A tyrosine on one strand of the target, an acylphosphatase from Bacteriovoracales, met both chains of the starting antibody Fv, offering a ring to lean against and a backbone to hydrogen-bond with. Glutamates lined the same strand, and a helix formed another part of the site. Every structure here, and every gain, loss or tie, was computed rather than measured.

Target sequence: MMLEMRLTIHGRVQGVGYRYSILNHLEQNQIMVRGYVKNKPNGTVEIVGQGDVEALKDLRRFAVAGSSRSEVREIEETYLEIGEYTFDSFSIDY

Starting design: VH: EVKLVESGGGLVKPGGSLKLSCAASGFSIEYALMSWVRQTADKRLEWVASILQEWLIHYSGSVKGRFTISRDIARNILYLQMSSLRSEDTAMYYCARRNLREQYFDHWGQGTLVTVSS VL: DVVVTQTPLSLPVSLGDQASISCRSSEVSPFDDGEIYIEWYLQKPGQSPKLLIYKVSNRGPGVPDRFSGSGSGTDFTLKISRVEAEDLGVYYCFDGIQSRSKFGGGTKLEIK

Predicted structure:
């Protein structure tokens, strides 16, 4: 099953290396997720991940736990089944 | 043919517990987004809980900490374990499947009635 | 907390009338690149709810084209161009974002 996960991350999550921690986690652990992580003007972080259930489980767990310099207070999320990937890699979107 | 059949409703005293079941057929619940939705006597609908995977469970604020959604994949059954029941939990409880591609409730059961009364 | 408000609570009509039902959600903004998860359901007496509209304006399978949905931001509308007897019942809007799903309070469409 191929899913797209969309997360809105609330908390102290901008200007603390949070986006880079997400990218580094995926790369260092070879988590097969395509999409992006980006700061939003309202102070939240948006994460879009396309992958299988186990890869998205890993990404979500890491995103909710946060990095040492961040504080994740709450998330909003949606999931859809997709027929094809629309991203080639996982990146920081500015 | 997709079919959802709820059971386990009944009369229970405040503070009590009850476990609802939803037997699913015509699809596997393993990768389905399954939900409980309740309807009170005044016809208001309230989403109660959803599960897509054991690590991906959501509860409404009104039931969080008191209700547990779970499933038995081998038997294809969705559960709702209710505890610390209150009179405001009195409702018809529906089992529903959410279409993951188009994002709507595409199938509902007939419901099972839970009455919380002294 | 998400608050979803429907108006009116009761909408008396004659058969053949146009009907319009409003839904306001306190936190409905595009969750992603323009997708808004607002749905409409009809519940007839003695039945489970049935899908009418999903993602603001898409009709569900088998739903007649006299039903239409519209809106943006926090304000959404369901319209019935010509009410038929089979359309009577209670209409619900639903904010379907999975982590914070919420139904509106319902609108009873009934004969004057």
């Amino acid at each position: 099953m191929m899913l797209e996960m969309r997360l809105t991350i609330h908390g102290r999550v901008q200007g603390v290396g949070y986006r880079y921690s997400i990218l580094n986690h995926l790369e260092q652990n070879q988590i097969m997720v395509r999409g992006y992580v980006k700061n939003k003007p309202n102070g939240t972080v948006e994460i879009v991940g396309q992958g299988d259930v186990e890869a998205l489980k890993d990404l979500r767990r890491f995103a909710v736990a946060g990095s040492s310099r961040s504080e994740v207070r709450e998330i909003e999320e949606t999931y859809l089944e997709i027929g094809e990937y629309t991203f080639d890699s996982f990146s920081i979107d500015y | 043919e997709v079919k959802l059949v709820e059971s386990g409703g009944g009369l229970v005293k405040p503070g009590g517990s009850l476990k609802l079941s939803c037997a699913a057929s015509g699809f596997s619940i393993e990768y389905a987004l399954m939900s409980w939705v309740r309807q009170t006597a005044d016809k208001r609908l309230e989403w109660v809980a959803s599960i897509l995977q054991e690590w991906l469970i959501h509860y409404s604020g009104s039931v969080k900490g008191r209700f547990t959604i779970s499933r038995d994949i081998a038997r294809n059954i969705l559960y709702l374990q209710m505890s610390s029941l209150r009179s405001e939990d009195t409702a018809m409880y529906y089992c529903a499947r959410r279409n993951l591609r188009e994002q709507y409730f595409d199938h509902w059961g007939q419901g099972t009635l839970v009455t919380v009364s002294s | 907390d998400v608050v979803v408000t429907q108006t009116p609570l009761s909408l008396p009509v004659s058969l053949g009338d146009q009907a319009s039902i409003s839904c306001r959600s306190s936190e409905v903004s595009p969750f992603d690149d323009g997708e808004i998860y607002i749905e409409w359901y009809l519940q007839k007496p003695g039945q489970s709810p049935k899908l009418l509209i999903y993602k603001v304006s898409n009709r569900g399978p088998g739903v007649p084209d006299r039903f239409s949905g519209s809106g943006s931001g926090t304000d959404f509308t369901l319209k019935i161009s010509r009410v038929e007897a089979e359309d009577l019942g209670v209409y619900y809007c639903f904010d379907g974002i999975q982590s914070r799903s919420k139904f509106g309070g319902g609108t009873k469409l009934e004969i004057k």

Binder residues carry H: (heavy chain) or L: (light chain), and target residues have no prefix. Numbering is sequential along each chain.

## Variant 1: H:H58V and L:Y37F

Pairing H:H58V with L:Y37F raised predicted affinity greatly. In CDR-H2, H:His58 had rested against Glu77 and hydrogen-bonded to it, whereas valine only grazed it. In CDR-L1, L:Tyr37 had hardly reached Thr78, while phenylalanine, lacking the hydroxyl, settled against it. Closer packing may have outweighed the lost bond, but this variant did not separate the mutations. It became the working design.

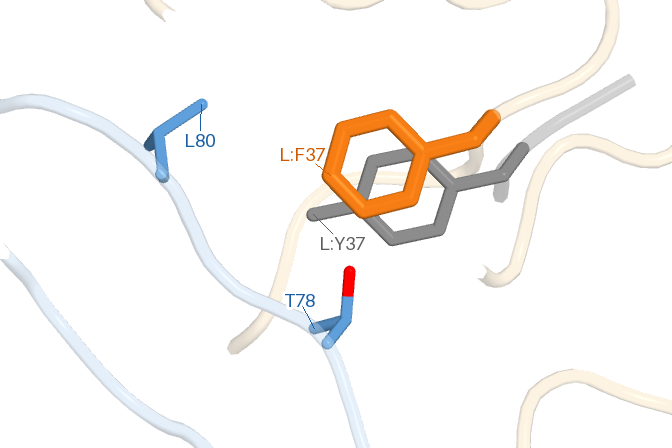
L:Y37F beside Thr78 and Leu80, with the old side chain gray, the new one orange and target residues blue. Here and below, any dashes link polar atoms that lie close in one sampled model; the text counts only contacts that most of the models share.

## Variant 2: H:Y31G and H:W55Y

With H:Y31G and H:W55Y, predicted binding was far weaker, and neither was kept. H:Tyr31 in CDR-H1 had covered Met1 and Val53, but glycine merely brushed Met1. H:Trp55 in CDR-H2 had spanned Val53, Leu56, Lys57 and Arg60 on the helix, while tyrosine reached only Lys57. Both smaller residues probably left nonpolar surface uncovered.

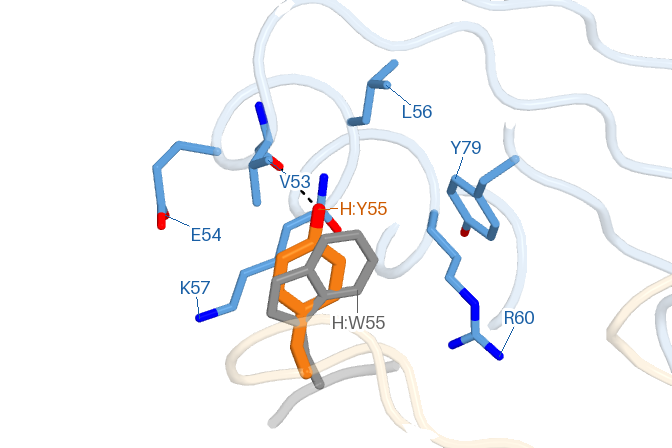
H:W55Y with Val53, Leu56, Lys57 and Arg60.

## Variant 3: L:F37W and L:S99A

L:F37W with L:S99A ranked far lower than the working design. Tryptophan still lay against Thr78. In CDR-L3, L:Ser99 had touched Glu76 and Glu77 and bonded to the Glu77 backbone through its own backbone and its hydroxyl; alanine retained only the Glu76 contact. H:Leu56 gained contact with Glu77, but H:Trp55 left the target's Leu56, and H:Leu100 and H:Arg101 lost their backbone bond and packing, respectively, at Glu81. Either the bulkier ring or the missing hydroxyl could have shifted the interface.

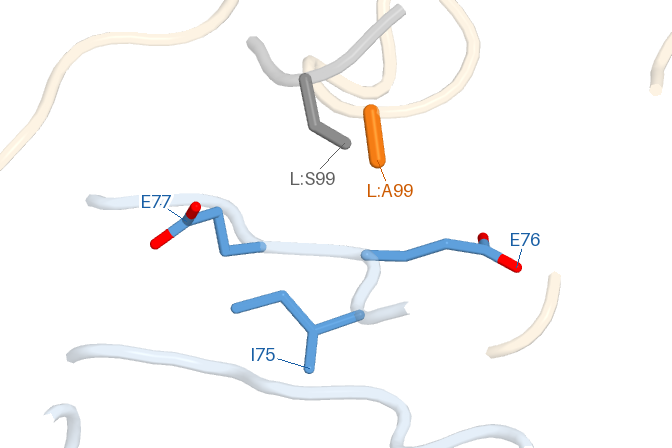
L:S99A beside Ile75, Glu76 and Glu77.

## Variant 4: L:G34S and L:S99D

Predicted affinity fell with L:G34S and L:S99D, and both were dropped. The new CDR-L1 serine reached Arg6, where glycine had made no lasting contact. L:Asp99 kept a hydrogen bond to the Glu77 backbone but lost the backbone-to-backbone pairing and brought a negative charge near that glutamate, a likely cost. Glu76 also lost its salt bridge with L:Arg100, though it no longer sat near the like-charged L:Glu27.

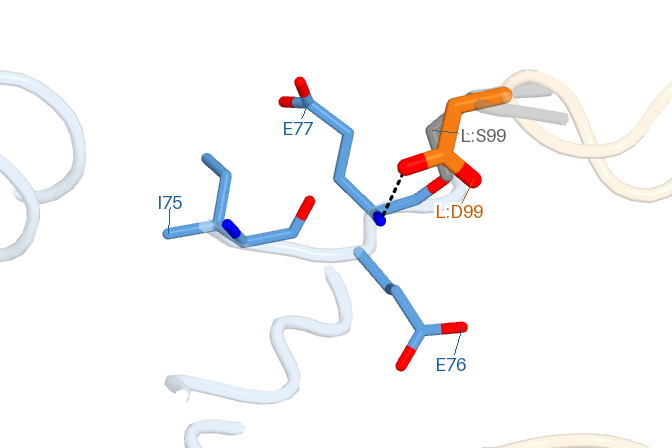
L:S99D beside Ile75, Glu76 and Glu77.

## Variant 5: L:F31M

On its own, L:F31M came out far behind in the prediction. In the working design, this CDR-L1 ring lay across Arg6, Leu7 and Thr78. The methionine variant could not be placed reliably on the target, so there were no new contacts to explain the result.

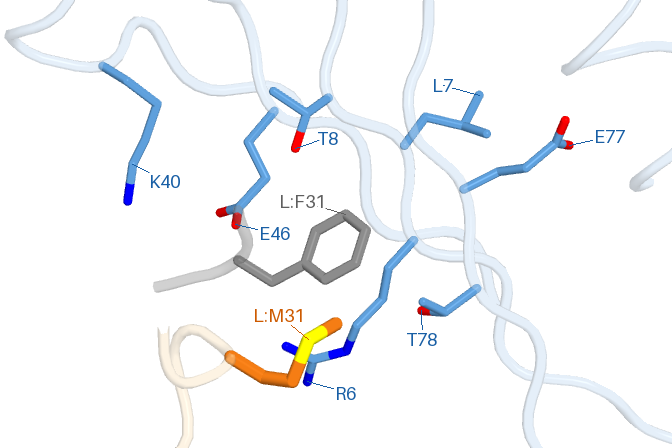
L:F31M with Arg6, Leu7, Glu46 and Thr78.

## Variant 6: L:S99R

L:S99R decreased predicted affinity sharply. Arginine formed a salt bridge with Glu77, but gave up serine's bonds to that residue's backbone and approached the positive Arg60. The new charge pair apparently could not make up for those changes, and serine stayed.

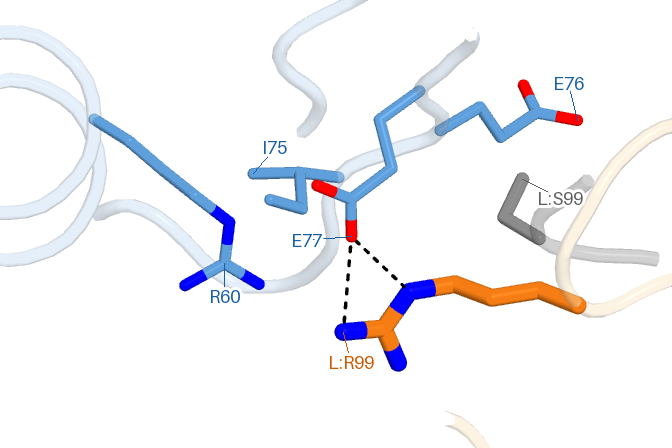
L:S99R with Arg60, Glu76 and Glu77.

## Variant 7: L:S99L

The L:S99L variant ranked lower and was set aside. Leucine preserved the backbone pairing with Glu77 and nestled against Glu77 and Tyr79, but had no hydroxyl to offer. L:Gln98 traded its bond to the Tyr79 backbone for one to Glu76, L:Arg100 lost its Glu76 salt bridge, and H:Leu100 reached Tyr79. Added nonpolar contact seemed a poor substitute for the polar network around serine.

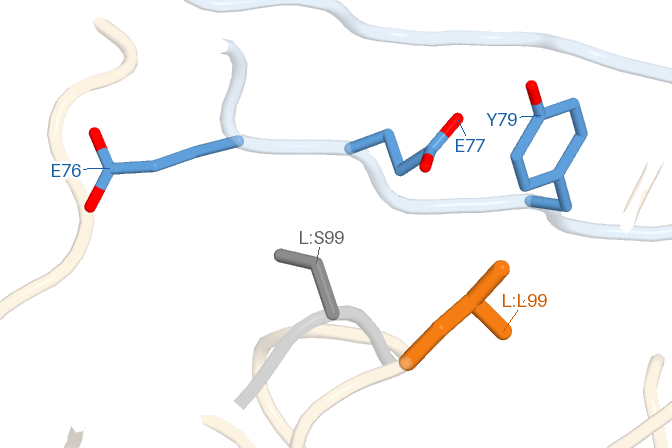
L:S99L with Glu76, Glu77 and Tyr79.

## Variant 8: L:D32S

Predicted binding was stronger with L:D32S, which joined the working design. This CDR-L1 aspartate had formed a salt bridge with Lys38 while its backbone bonded to Glu46. Serine gave up the salt bridge, kept the backbone bond and added a side-chain hydrogen bond to Glu46. A neutral donor plausibly suited a position held so near a glutamate better than another acid did.

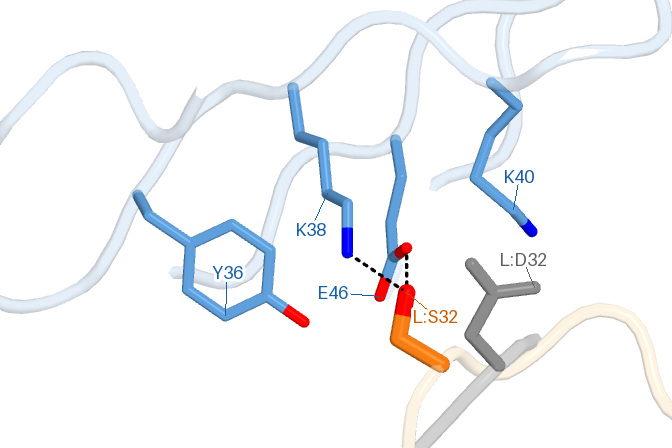
L:D32S among Tyr36, Lys38, Lys40 and Glu46.

## Variant 9: L:S32V

L:S32V lowered predicted affinity, so serine remained. Valine kept the backbone bond to Glu46 and pressed against Lys40 and Glu46, but its side chain could not hydrogen-bond. Together with the aspartate result, this suggested that the hydroxyl was what counted here.

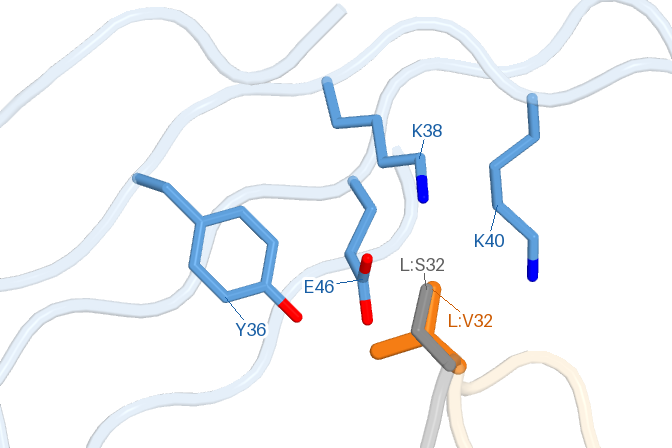
L:S32V among Tyr36, Lys38, Lys40 and Glu46.

## Variant 10: H:V58H

The reversion H:V58H came out far ahead in the prediction and was carried forward. Where valine had scarcely met Glu77, histidine restored close contact and a hydrogen bond. L:Gln98 gained a backbone pairing with Glu77 and L:Phe31 exchanged Thr78 for Glu46, while H:Tyr31 released Val53 and H:Trp55 released the target's Leu56. The result suggested that variant 1 had gained through L:Y37F despite the valine, although L:D32S had since changed the background.

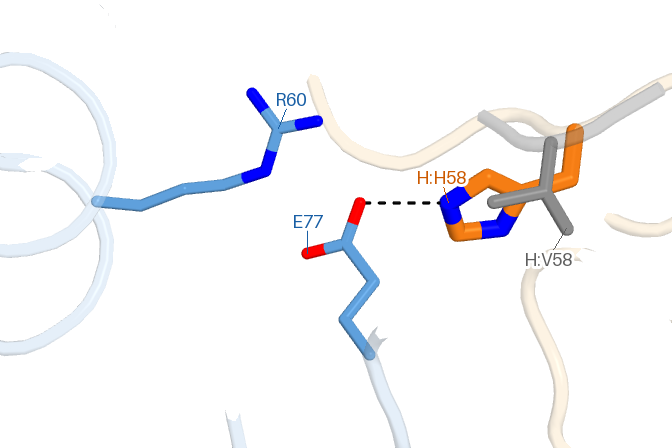
H:V58H beside Arg60 and Glu77.

## Variant 11: H:H58P

After H:H58P, predicted affinity fell steeply, and histidine was retained. Proline made no persistent contact in place of histidine's hold on Glu77. H:Leu56 also parted from Arg60, L:Phe31 from Glu46, and L:Ser32 lost a hydrogen bond it had been making to Lys38. Proline cannot donate a hydrogen bond and constrains the backbone, which may explain the wider losses.

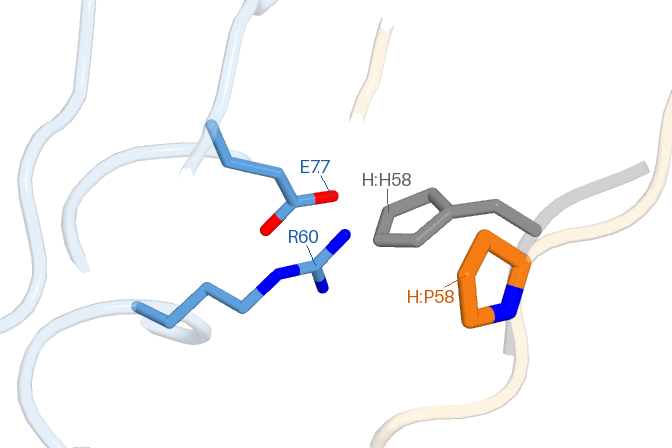
H:H58P beside Arg60 and Glu77.

## Variant 12: H:L56F and L:S29Q

Combining H:L56F and L:S29Q gave weaker predicted binding, leaving the working design unchanged. H:Leu56 in CDR-H2 had leaned on Arg60 and Tyr79; phenylalanine kept Tyr79 but met Glu77 instead of Arg60. In CDR-L1, glutamine hydrogen-bonded to Asn42 and Thr44, where serine had only skimmed Asn42. L:Ser99 lost contact with Glu76. The new bonds apparently did not offset the altered packing, though neither mutation was tested alone.

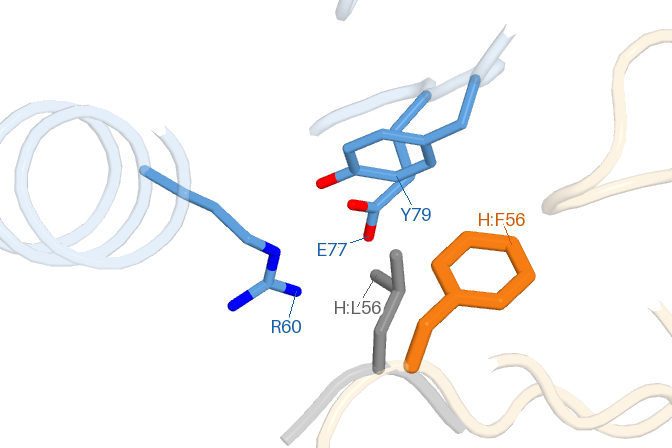
H:L56F with Arg60, Glu77 and Tyr79.

## Variant 13: L:F31M

Tried again on the updated working design, L:F31M left predicted affinity about the same and was not adopted. Methionine lay against Arg6 and Glu46, just as phenylalanine did. Unlike variant 5, this one carried L:Ser32 and H:His58, so tolerance for a flexible side chain here appeared to depend on the rest of the interface.

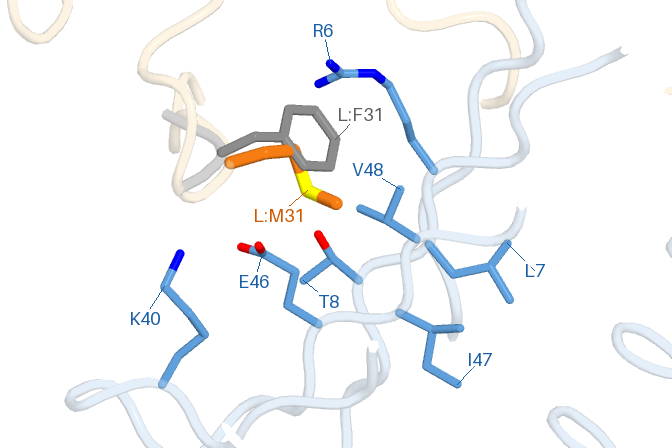
L:F31M with Arg6, Thr8, Lys40 and Glu46.

## Variant 14: H:W55Q and L:F37D

H:W55Q together with L:F37D ranked far lower and was discarded. Glutamine held tryptophan's contacts with Val53 and Lys57, but not Arg60 or Tyr79. L:Phe37 had been touching Arg6, Thr78 and Leu80, whereas aspartate found no stable partner. L:Pro30 picked up Thr8 and Glu76, and L:Phe31 moved from Glu46 to Glu77, while H:Leu52 lost Tyr79 and H:Leu56 lost Arg60. Replacing both aromatic residues with smaller polar ones probably removed packing that had steadied the pose.

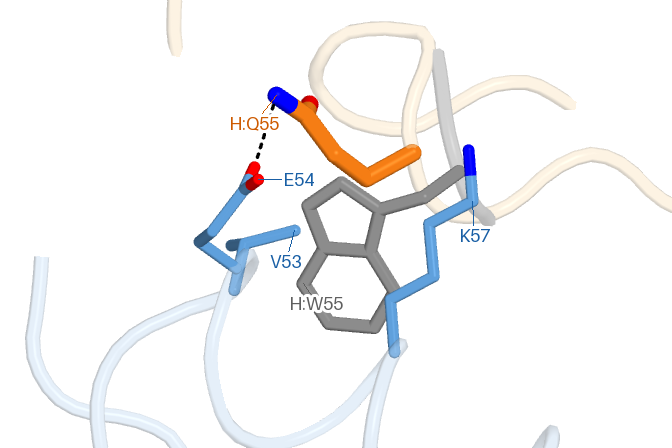
H:W55Q with Val53, Glu54 and Lys57, the old binder laid onto the new pose.

## Variant 15: H:L56R and L:F31V

Predicted affinity decreased greatly with H:L56R and L:F31V, and neither was kept. H:Leu56 had contacted Arg60 and Tyr79, and L:Phe31 had contacted Arg6 and Glu46. The variant yielded no trustworthy binding arrangement, so repulsion from Arg60 and the shorter reach of valine remained only possible explanations.

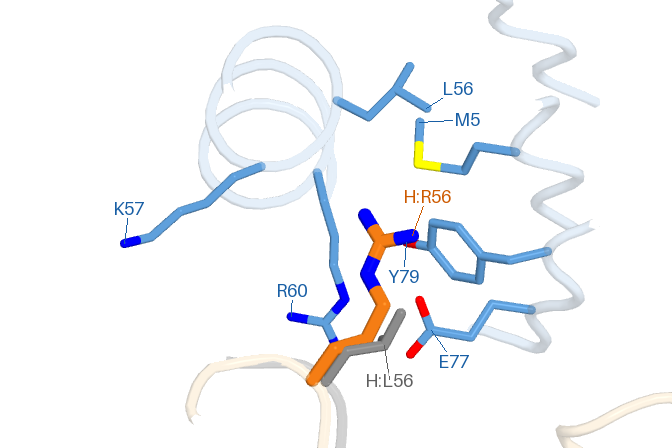
H:L56R with Arg60, Glu77 and Tyr79, the variant laid onto the earlier design's pose.

## The final design

The best design overall was variant 10, which differed from the start only by L:Y37F and L:D32S. It ranked far higher than the starting design, and its interface was predicted with confidence.

Final sequence: VH: EVKLVESGGGLVKPGGSLKLSCAASGFSIEYALMSWVRQTADKRLEWVASILQEWLIHYSGSVKGRFTISRDIARNILYLQMSSLRSEDTAMYYCARRNLREQYFDHWGQGTLVTVSS VL: DVVVTQTPLSLPVSLGDQASISCRSSEVSPFSDGEIFIEWYLQKPGQSPKLLIYKVSNRGPGVPDRFSGSGSGTDFTLKISRVEAEDLGVYYCFDGIQSRSKFGGGTKLEIK

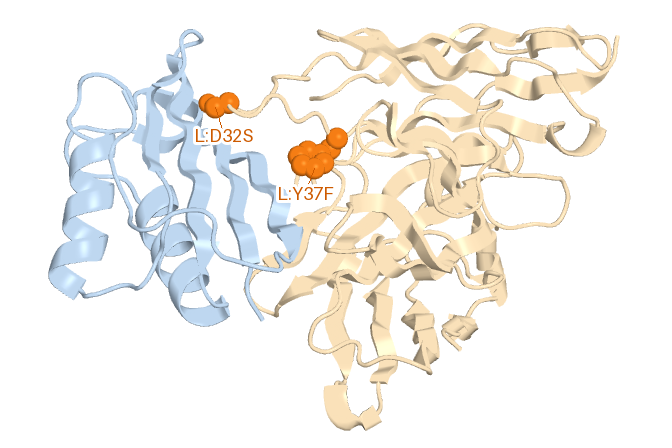
The whole final complex, with the target pale blue, the binder pale orange and the side chains changed by L:Y37F and L:D32S as orange spheres.

## What the predictions favored

The predictions favored a binder that hydrogen-bonded along the strand from Glu76 to Glu81, engaging its backbone through L:Gln98, L:Ser99, H:Leu100 and H:Gln103. Glu77 was best served by a small hydroxyl side chain at L:99 and histidine at H:58. At L:32, facing Glu46, serine was preferred to both aspartate and valine.

Around these polar contacts, the higher-ranking designs had aromatic or nonpolar side chains: H:Tyr31 on Met1, H:Trp55 across the helix, H:Leu56 against Arg60 and Tyr79, and L:Phe37 against Arg6, Thr78 and Leu80. Support for these came only from paired mutations. At L:31, phenylalanine was the safer choice, since methionine matched it in just one background.

The predictions argued against shrinking the aromatic residues or making them polar, against valine or proline at H:58, and against bulk or charge at L:99, even where that bought a new salt bridge.